Side-chain substitutions in a minibinder against a putative 6-carboxy-5,6,7,8-tetrahydropterin synthase

The target is the putative 6-carboxy-5,6,7,8-tetrahydropterin synthase of Methanocaldococcus jannaschii.

Target sequence: MMLELNGLHAGLRFSSAHIVFGHPTCGVIHGHSYYVDVKLYGERAGDFKFVCDFKIIKKIVKEICDELDHKLILPKNHEHVYYELRDKTLYFKYENKEYSIPVEDVILLPIPSTTAEDLAIYFANEIADRLKNLGFSNINWIEVSINEGIGQGACYRKYLEVK

Starting binder sequence: DEMRRIAIEIFRENKDLLLDPEQDNRIRIRRKEKDGEYLYTVERFFDKNDNLRLLAVRKFDSDGNKVGKEVALDYEEDLKNV

A model of the two together, with the target as the first chain:
């Protein structure tokens, strides 16, 4: 059984800046109005025979969106970006580009880049972890779409071990 | 100031977890307060020698909305003697 969340209608969105380091046009600080679509596929369980209560999955996705909202999203695991904390300022460097930005304006994610593809993987992993911590074992896969506006984005499906 | 006081209490209550370099840089902590349960996310910043330097603490209500001001705690100034 498949459950769907439409991010635009459910208010699952965030406005953030990012950099695709090394890209000819997206390699500068720029922003998107993101929205997040989620699909869960799993076995119906519990008293109401749900895959997951909509309230639970909406809360999880909303938390992640709100963590990213109004932040400069940075890829902690990027192979070629150097990071250094200088008091309450994060210094970072990529090739000849150097930046110094207050830590309160940034969020460092454990991802190799901030492309829509890597953000989709990040959301899928975070949703999977939070559902696991809530005791869900009936979900076969999670699919996340990160949309950078209408008509463009990336989609990632994460398969889970069902017990 | 209230958010800052609570963030210091969260560090005191979870010191072993928050100082553990093997944990993820962002840690989620649920805390029961007078008016309900809240989720706090604690983002940890280390220096080049893996010493904790800064905590950024954010608060979320029971509906998943970010509430209150985000606070930053300096380890040497705010946490070392906690």
């Amino acid at each position: 059984m498949m459950l769907e969340l439409n991010g635009l209608h459910a208010g699952l969105r965030f406005s953030s800046a990012h950099i695709v380091f090394g890209h000819p046009t997206c390699g500068v600080i720029h922003g998107h109005s993101y929205y997040v679509d989620v699909k869960l596929y799993g076995e119906r369980a519990g008293d109401f025979k749900f895959v997951c209560d909509f309230k639970i999955i909406k809360k999880i996705v909303k938390e992640i969106c709100d963590e990213l909202d109004h932040k400069l999203i940075l890829p902690k695991n990027h192979e070629h970006v150097y990071y250094e904390l200088r008091d309450k300022t994060l210094y970072f460097k990529y090739e000849n580009k150097e930046y110094s930005i207050p830590v309160e304006d940034v969020i460092l994610l454990p991802i190799p880049s901030t492309t829509a593809e890597d953000l989709a993987i990040y959301f899928a992993n975070e949703i999977a972890d939070r559902l696991k911590n809530l005791g869900f074992s009936n979900i076969n896969w999670i699919e996340v779409s990160i949309n950078e506006g209408i008509g463009q984005g990336a989609c990632y499906r994460k398969y889970l071990e069902v017990k | 100031d209230e958010m800052r006081r609570i963030a210091i209490e969260i560090f005191r209550e979870n010191k072993d977890l928050l100082l553990d370099p093997e944990q993820d840089n962002r840690i989620r902590i649920r805390r029961k307060e007078k008016d309900g349960e809240y989720l706090y996310t604690v983002e940890r910043f280390f220096d080049k020698n893996d010493n904790l330097r800064l905590l950024a603490v954010r608060k979320f209500d029971s509906d998943g909305n970010k509430v209150g001001k985000e606070v930053a705690l300096d380890y040497e100034e705010d946490l070392k003697n906690v």

All structures and binding outcomes described here are computed predictions, and none has been measured.

1. K66R alters a binder loop lysine whose backbone hydrogen-bonds to target Asp66. Given this substitution, the variant is expected to bind about as well as its parent, the starting sequence. Arginine preserves the charge, which may explain the tolerance, but the modelled complex is too uncertain to assign contacts. Lys66 is retained.

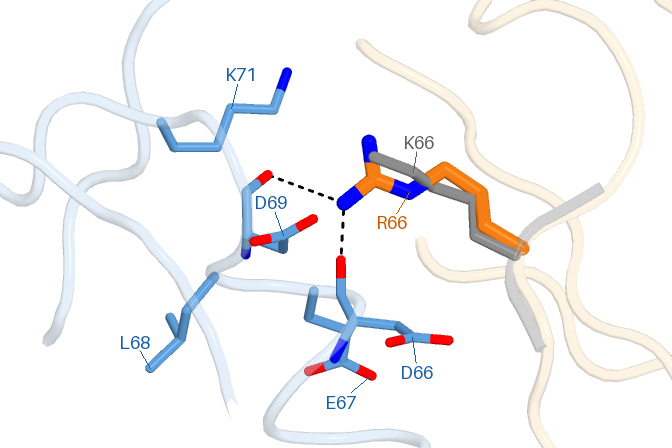
K66R beside target Asp66, Asp69 and Lys71, with the old side chain in gray, the new one in orange and target residues in blue. In every panel, a dashed line is a polar contact in that particular model; the description keeps to bonds found in a majority of the models.

2. R26I replaces a first-strand arginine that forms salt bridges with target Glu67 and Glu126, hydrogen-bonds to Tyr122 and lies near the like-charged Arg130. With R26I, the binder is predicted to bind more avidly. Ile26 rests against target Ile107, while binder Arg28 takes over the bonds to Glu67 and Tyr122 and releases target Asp129. The gain probably comes from adding a hydrophobic contact while a neighbour assumes the polar role. This variant becomes the parent sequence.

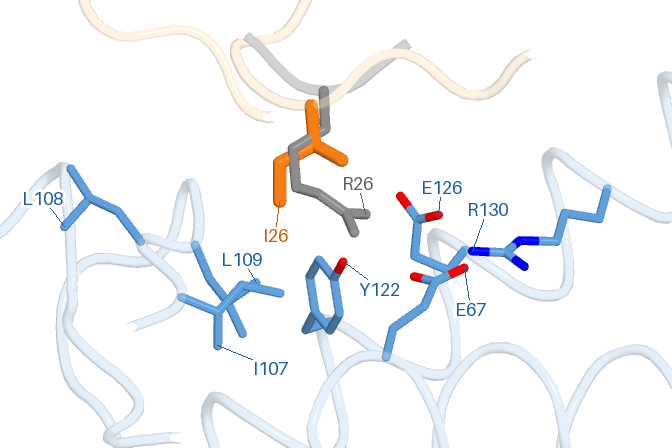
R26I with target Glu67, Ile107, Tyr122, Glu126 and Arg130.

3. Consider L54V and R58Y, both in the third strand. Leu54 contacts target Lys88, and Arg58 lies against target Lys71 while hydrogen-bonding to the backbone of Val106. Relative to the parent sequence, predicted affinity is greatly lowered. No reliable binding geometry emerges. A shorter side chain at 54 or the missing guanidinium group at 58 could be responsible, but their effects cannot be separated.

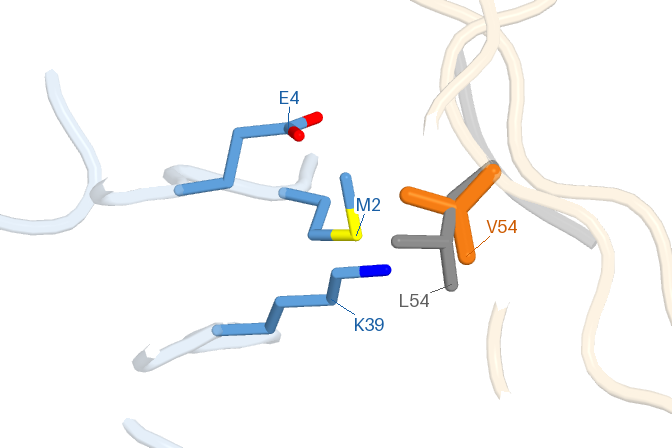
L54V, with the parent binder superposed on the variant's pose, and target Met2, Glu4 and Lys39.

4. R30H removes a first-strand arginine that pairs with target Glu63, close to the positive Lys59 and Arg130. Given R30H, the variant is expected to fall short of the parent sequence in binding. His30 makes no persistent contact, and binder Ile26 loses its packing against target Ile107. Shorter and mostly neutral, histidine presumably cannot sustain a salt bridge that outweighs the nearby repulsion. Arg30 stays.

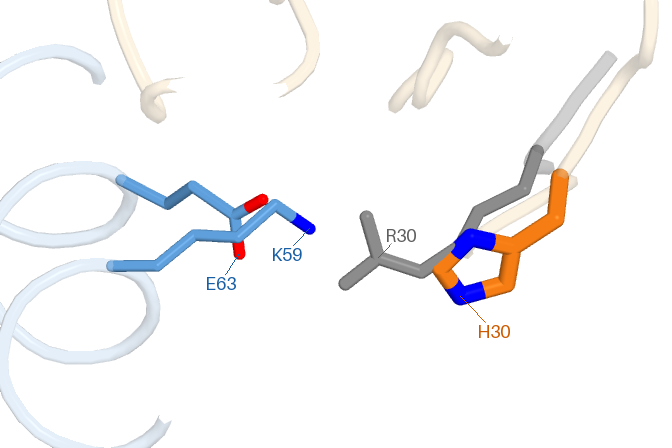
R30H with target Lys59 and Glu63.

5. A56V enlarges a third-strand alanine that has no lasting target contact, and E70A trims a loop glutamate that pairs with target Lys71 and lies against Glu104. With both, the binder is predicted to bind far more avidly. Val56 meets target Val103, Ala70 only grazes Glu104, and binder Arg58 gains hydrogen bonds to the backbone of Val103 and Glu104. Better hydrophobic filling and removal of an acid beside another acid are both plausible causes, though neither is isolated. Both substitutions enter the parent sequence.

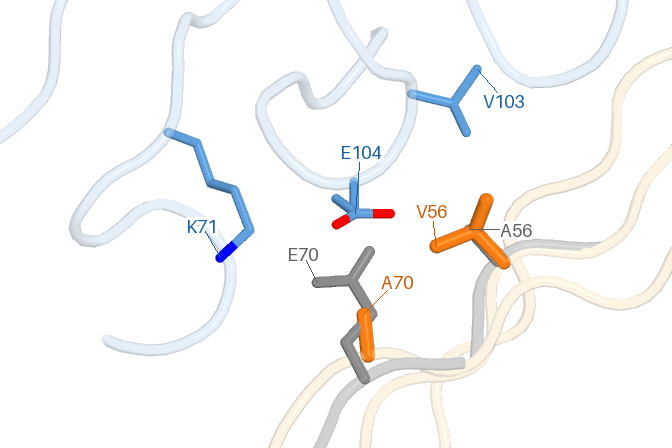
A56V and E70A with target Lys71, Val103 and Glu104.

6. Consider R58F and F60K in the third strand, where Arg58 bonds to the target backbone at Val103, Glu104 and Val106, and Phe60 covers target Asp66 and Glu67. Computed affinity drops far below that of the parent sequence. The variant cannot be placed on the target with confidence. Phenylalanine at 58 lacks side-chain hydrogen-bond donors, and lysine at 60 lacks a flat packing face, so either change could contribute.

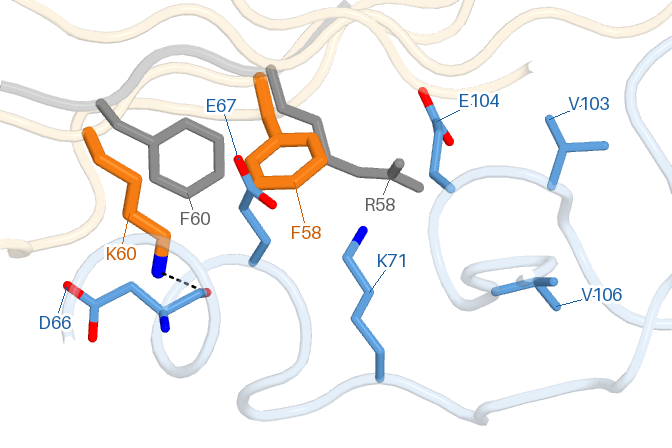
R58F and F60K with target Asp66, Glu67, Lys71, Val103, Glu104 and Val106.

7. N65K replaces a loop asparagine that hydrogen-bonds to target Lys62. Given N65K, the variant is expected roughly to equal the parent sequence in binding. Lys65 merely brushes target Asp66, while binder Glu43 and Phe45 gain packing against target Ile107 and Leu108, respectively. The lost hydrogen bond seems either minor or compensated, and the parent sequence is unchanged.

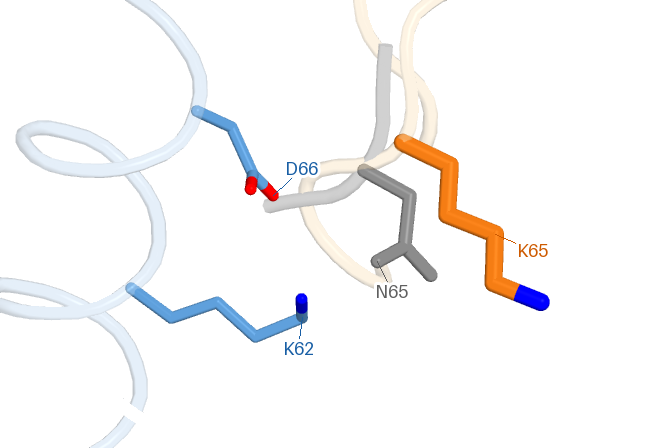
N65K with target Lys62 and Asp66.

8. S62K and K66Q both fall in a binder loop. Ser62 scarcely reaches target Lys59, whereas Lys66 now bonds to both the backbone and the carboxylate of target Asp69, near Lys71. With this pair, the binder is predicted to bind less avidly. Binder Lys62 finds no stable partner, and Gln66 hydrogen-bonds to target Lys71. Loss of the salt bridge is a reasonable explanation, although the added charge at 62 may share the blame. Neither substitution is kept.

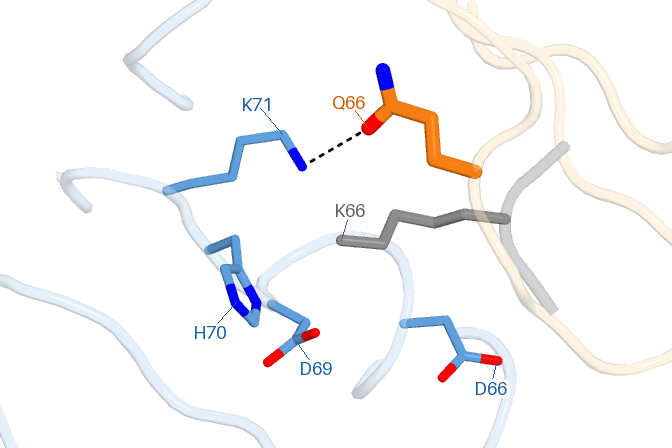
K66Q with target Asp66, Asp69, His70 and Lys71.

9. Consider R58Q, which changes only the arginine lying along target Lys71 and bonding to the backbone of Val103, Glu104 and Val106. Relative to the parent sequence, predicted affinity is sharply lowered. Gln58 holds no consistent contact with the target. Glutamine can donate hydrogen bonds, so polarity alone appears insufficient: the site probably needs the reach and broad donor group of arginine, despite the neighbouring positive charge. Arg58 is retained.

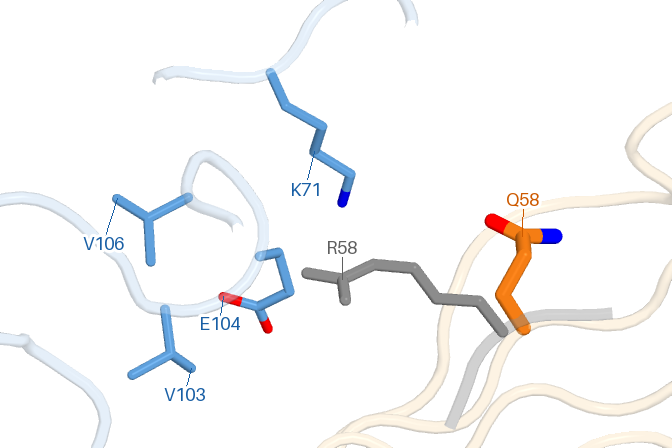
R58Q with target Lys71, Val103, Glu104 and Val106.

10. S62Q lengthens the loop serine that lightly touches target Lys59. Given S62Q, the variant is expected to bind much like the parent sequence. Gln62 makes the same glancing contact, suggesting that neither side chain contributes much. Ser62 stays.

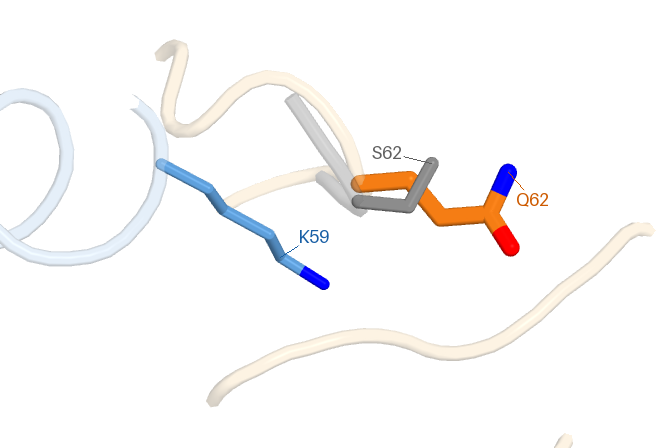
S62Q with target Lys59.

11. L39Q and F60H alter second- and third-strand residues that rest on a target helix, Leu39 against Glu63 and Phe60 against Asp66 and Glu67. With these substitutions, the binder is predicted to bind far less avidly. Gln39 hydrogen-bonds to Glu67, but His60 only skims the helix, and binder Thr41 loses its contact with Glu67. Although acidic, this surface seems to reward nonpolar packing more than an added hydrogen bond. The share of each substitution is unknown, and both are dropped.

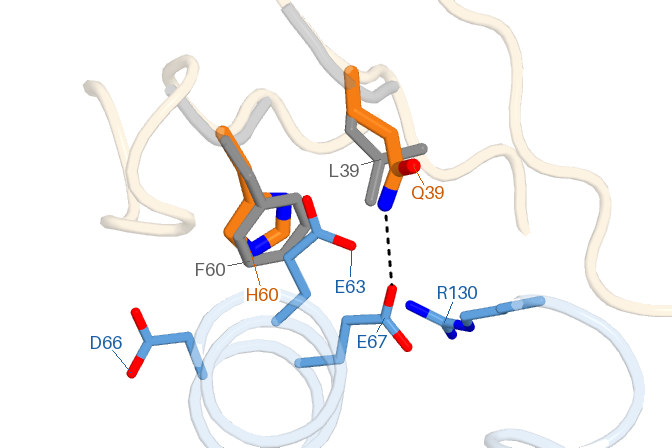
L39Q and F60H with target Glu63, Asp66, Glu67 and Arg130.

12. Consider T41R, at a second-strand threonine that sits against target Glu67. Modelled affinity is much lower than for the parent sequence. No dependable pose is obtained, so contacts cannot explain the result. Arginine might complement the glutamate in charge, but may be too bulky for the space. Thr41 remains.

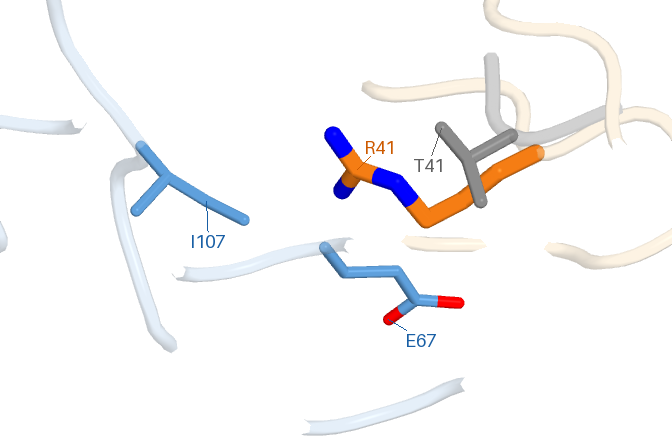
T41R with target Glu67 and Ile107.

13. E43L replaces a second-strand glutamate that hydrogen-bonds to the backbone of target Leu108, and G64F a loop glycine in marginal contact with target Lys62, Glu63 and Asp66. Given both, the variant is expected to fall far short of the parent sequence in binding. Its placement is uncertain. Leucine's side chain cannot accept the hydrogen bond, and phenylalanine may crowd the helix or strain the loop, but the causes remain unresolved. Neither substitution is adopted.

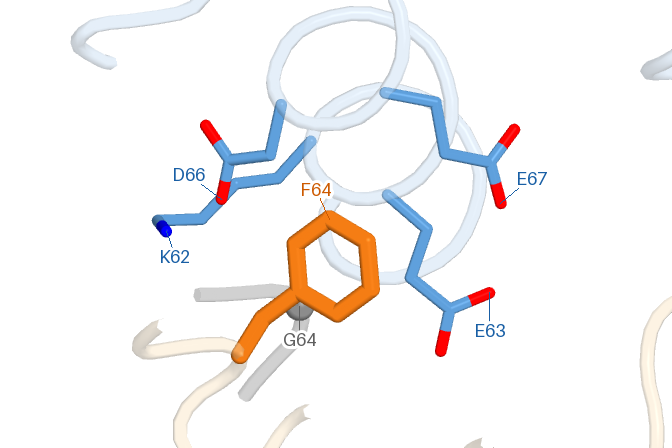
G64F with target Lys62, Glu63, Asp66 and Glu67.

14. A72V enlarges a fourth-strand alanine that contacts target Lys88. With A72V, the binder is predicted to bind more avidly. Val72 keeps that contact and also reaches target Val103 and Glu104. The broader packing apparently outweighs the loss of hydrogen bonds from binder Arg58 to target Val103 and from binder Asn65 to target Lys62. The substitution is carried forward.

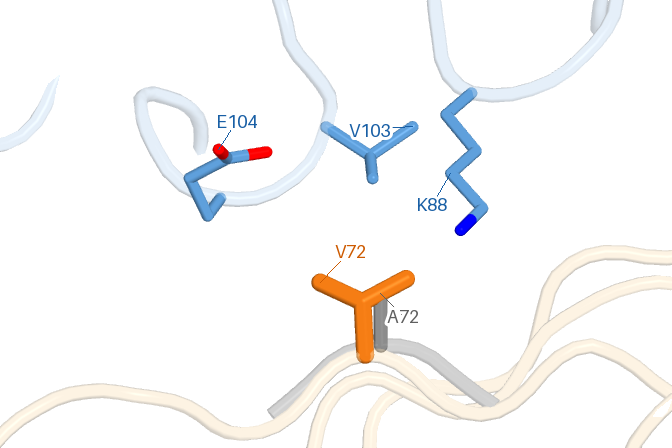
A72V with target Lys88, Val103 and Glu104.

The best design in the series combines R26I, A56V, E70A and A72V. Its interface is modelled with confidence, and it is predicted to bind far better than the starting sequence.

Final binder sequence: DEMRRIAIEIFRENKDLLLDPEQDNIIRIRRKEKDGEYLYTVERFFDKNDNLRLLVVRKFDSDGNKVGKAVVLDYEEDLKNV

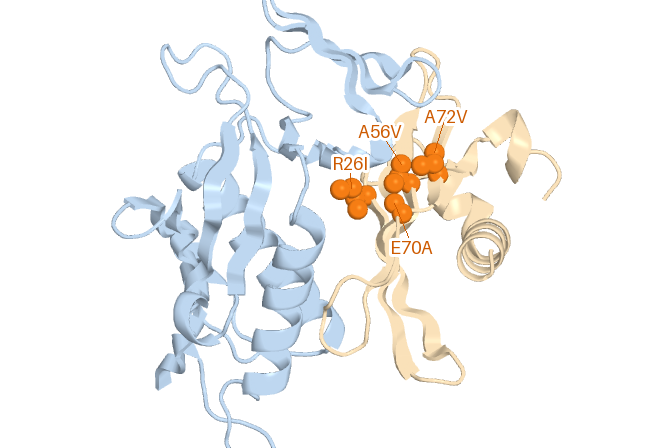
The final complex, with the target in pale blue, the binder in pale orange and side chains that differ from the start as orange spheres.

The predictions favor a binder whose strands present hydrophobic side chains to the target around Val103 and Ile107. Isoleucine at binder position 26 and valine at 72 are each predicted to help individually, while valine at 56 is favored in combination with alanine at 70. Binder Phe45 and Leu54 extend this surface toward target Leu85. Against the acidic helix bearing target Glu63, Asp66 and Glu67, the preferred arrangement is packing by binder Leu39, Phe60 and a compact Thr41, with a salt bridge from Arg30.

Among polar contacts, the predictions most clearly favor arginine at binder position 58, reaching the target backbone. Glu43 and Lys66 also appear worth keeping, though their support comes from paired substitutions, whereas loop positions 62 and 65 tolerate glutamine and lysine, respectively, without benefit. The changes to avoid, on this computed evidence, are shortening Arg30 or Arg58, placing a bulky charged residue at 41, and exchanging the nonpolar pair at 39 and 60 for polar side chains.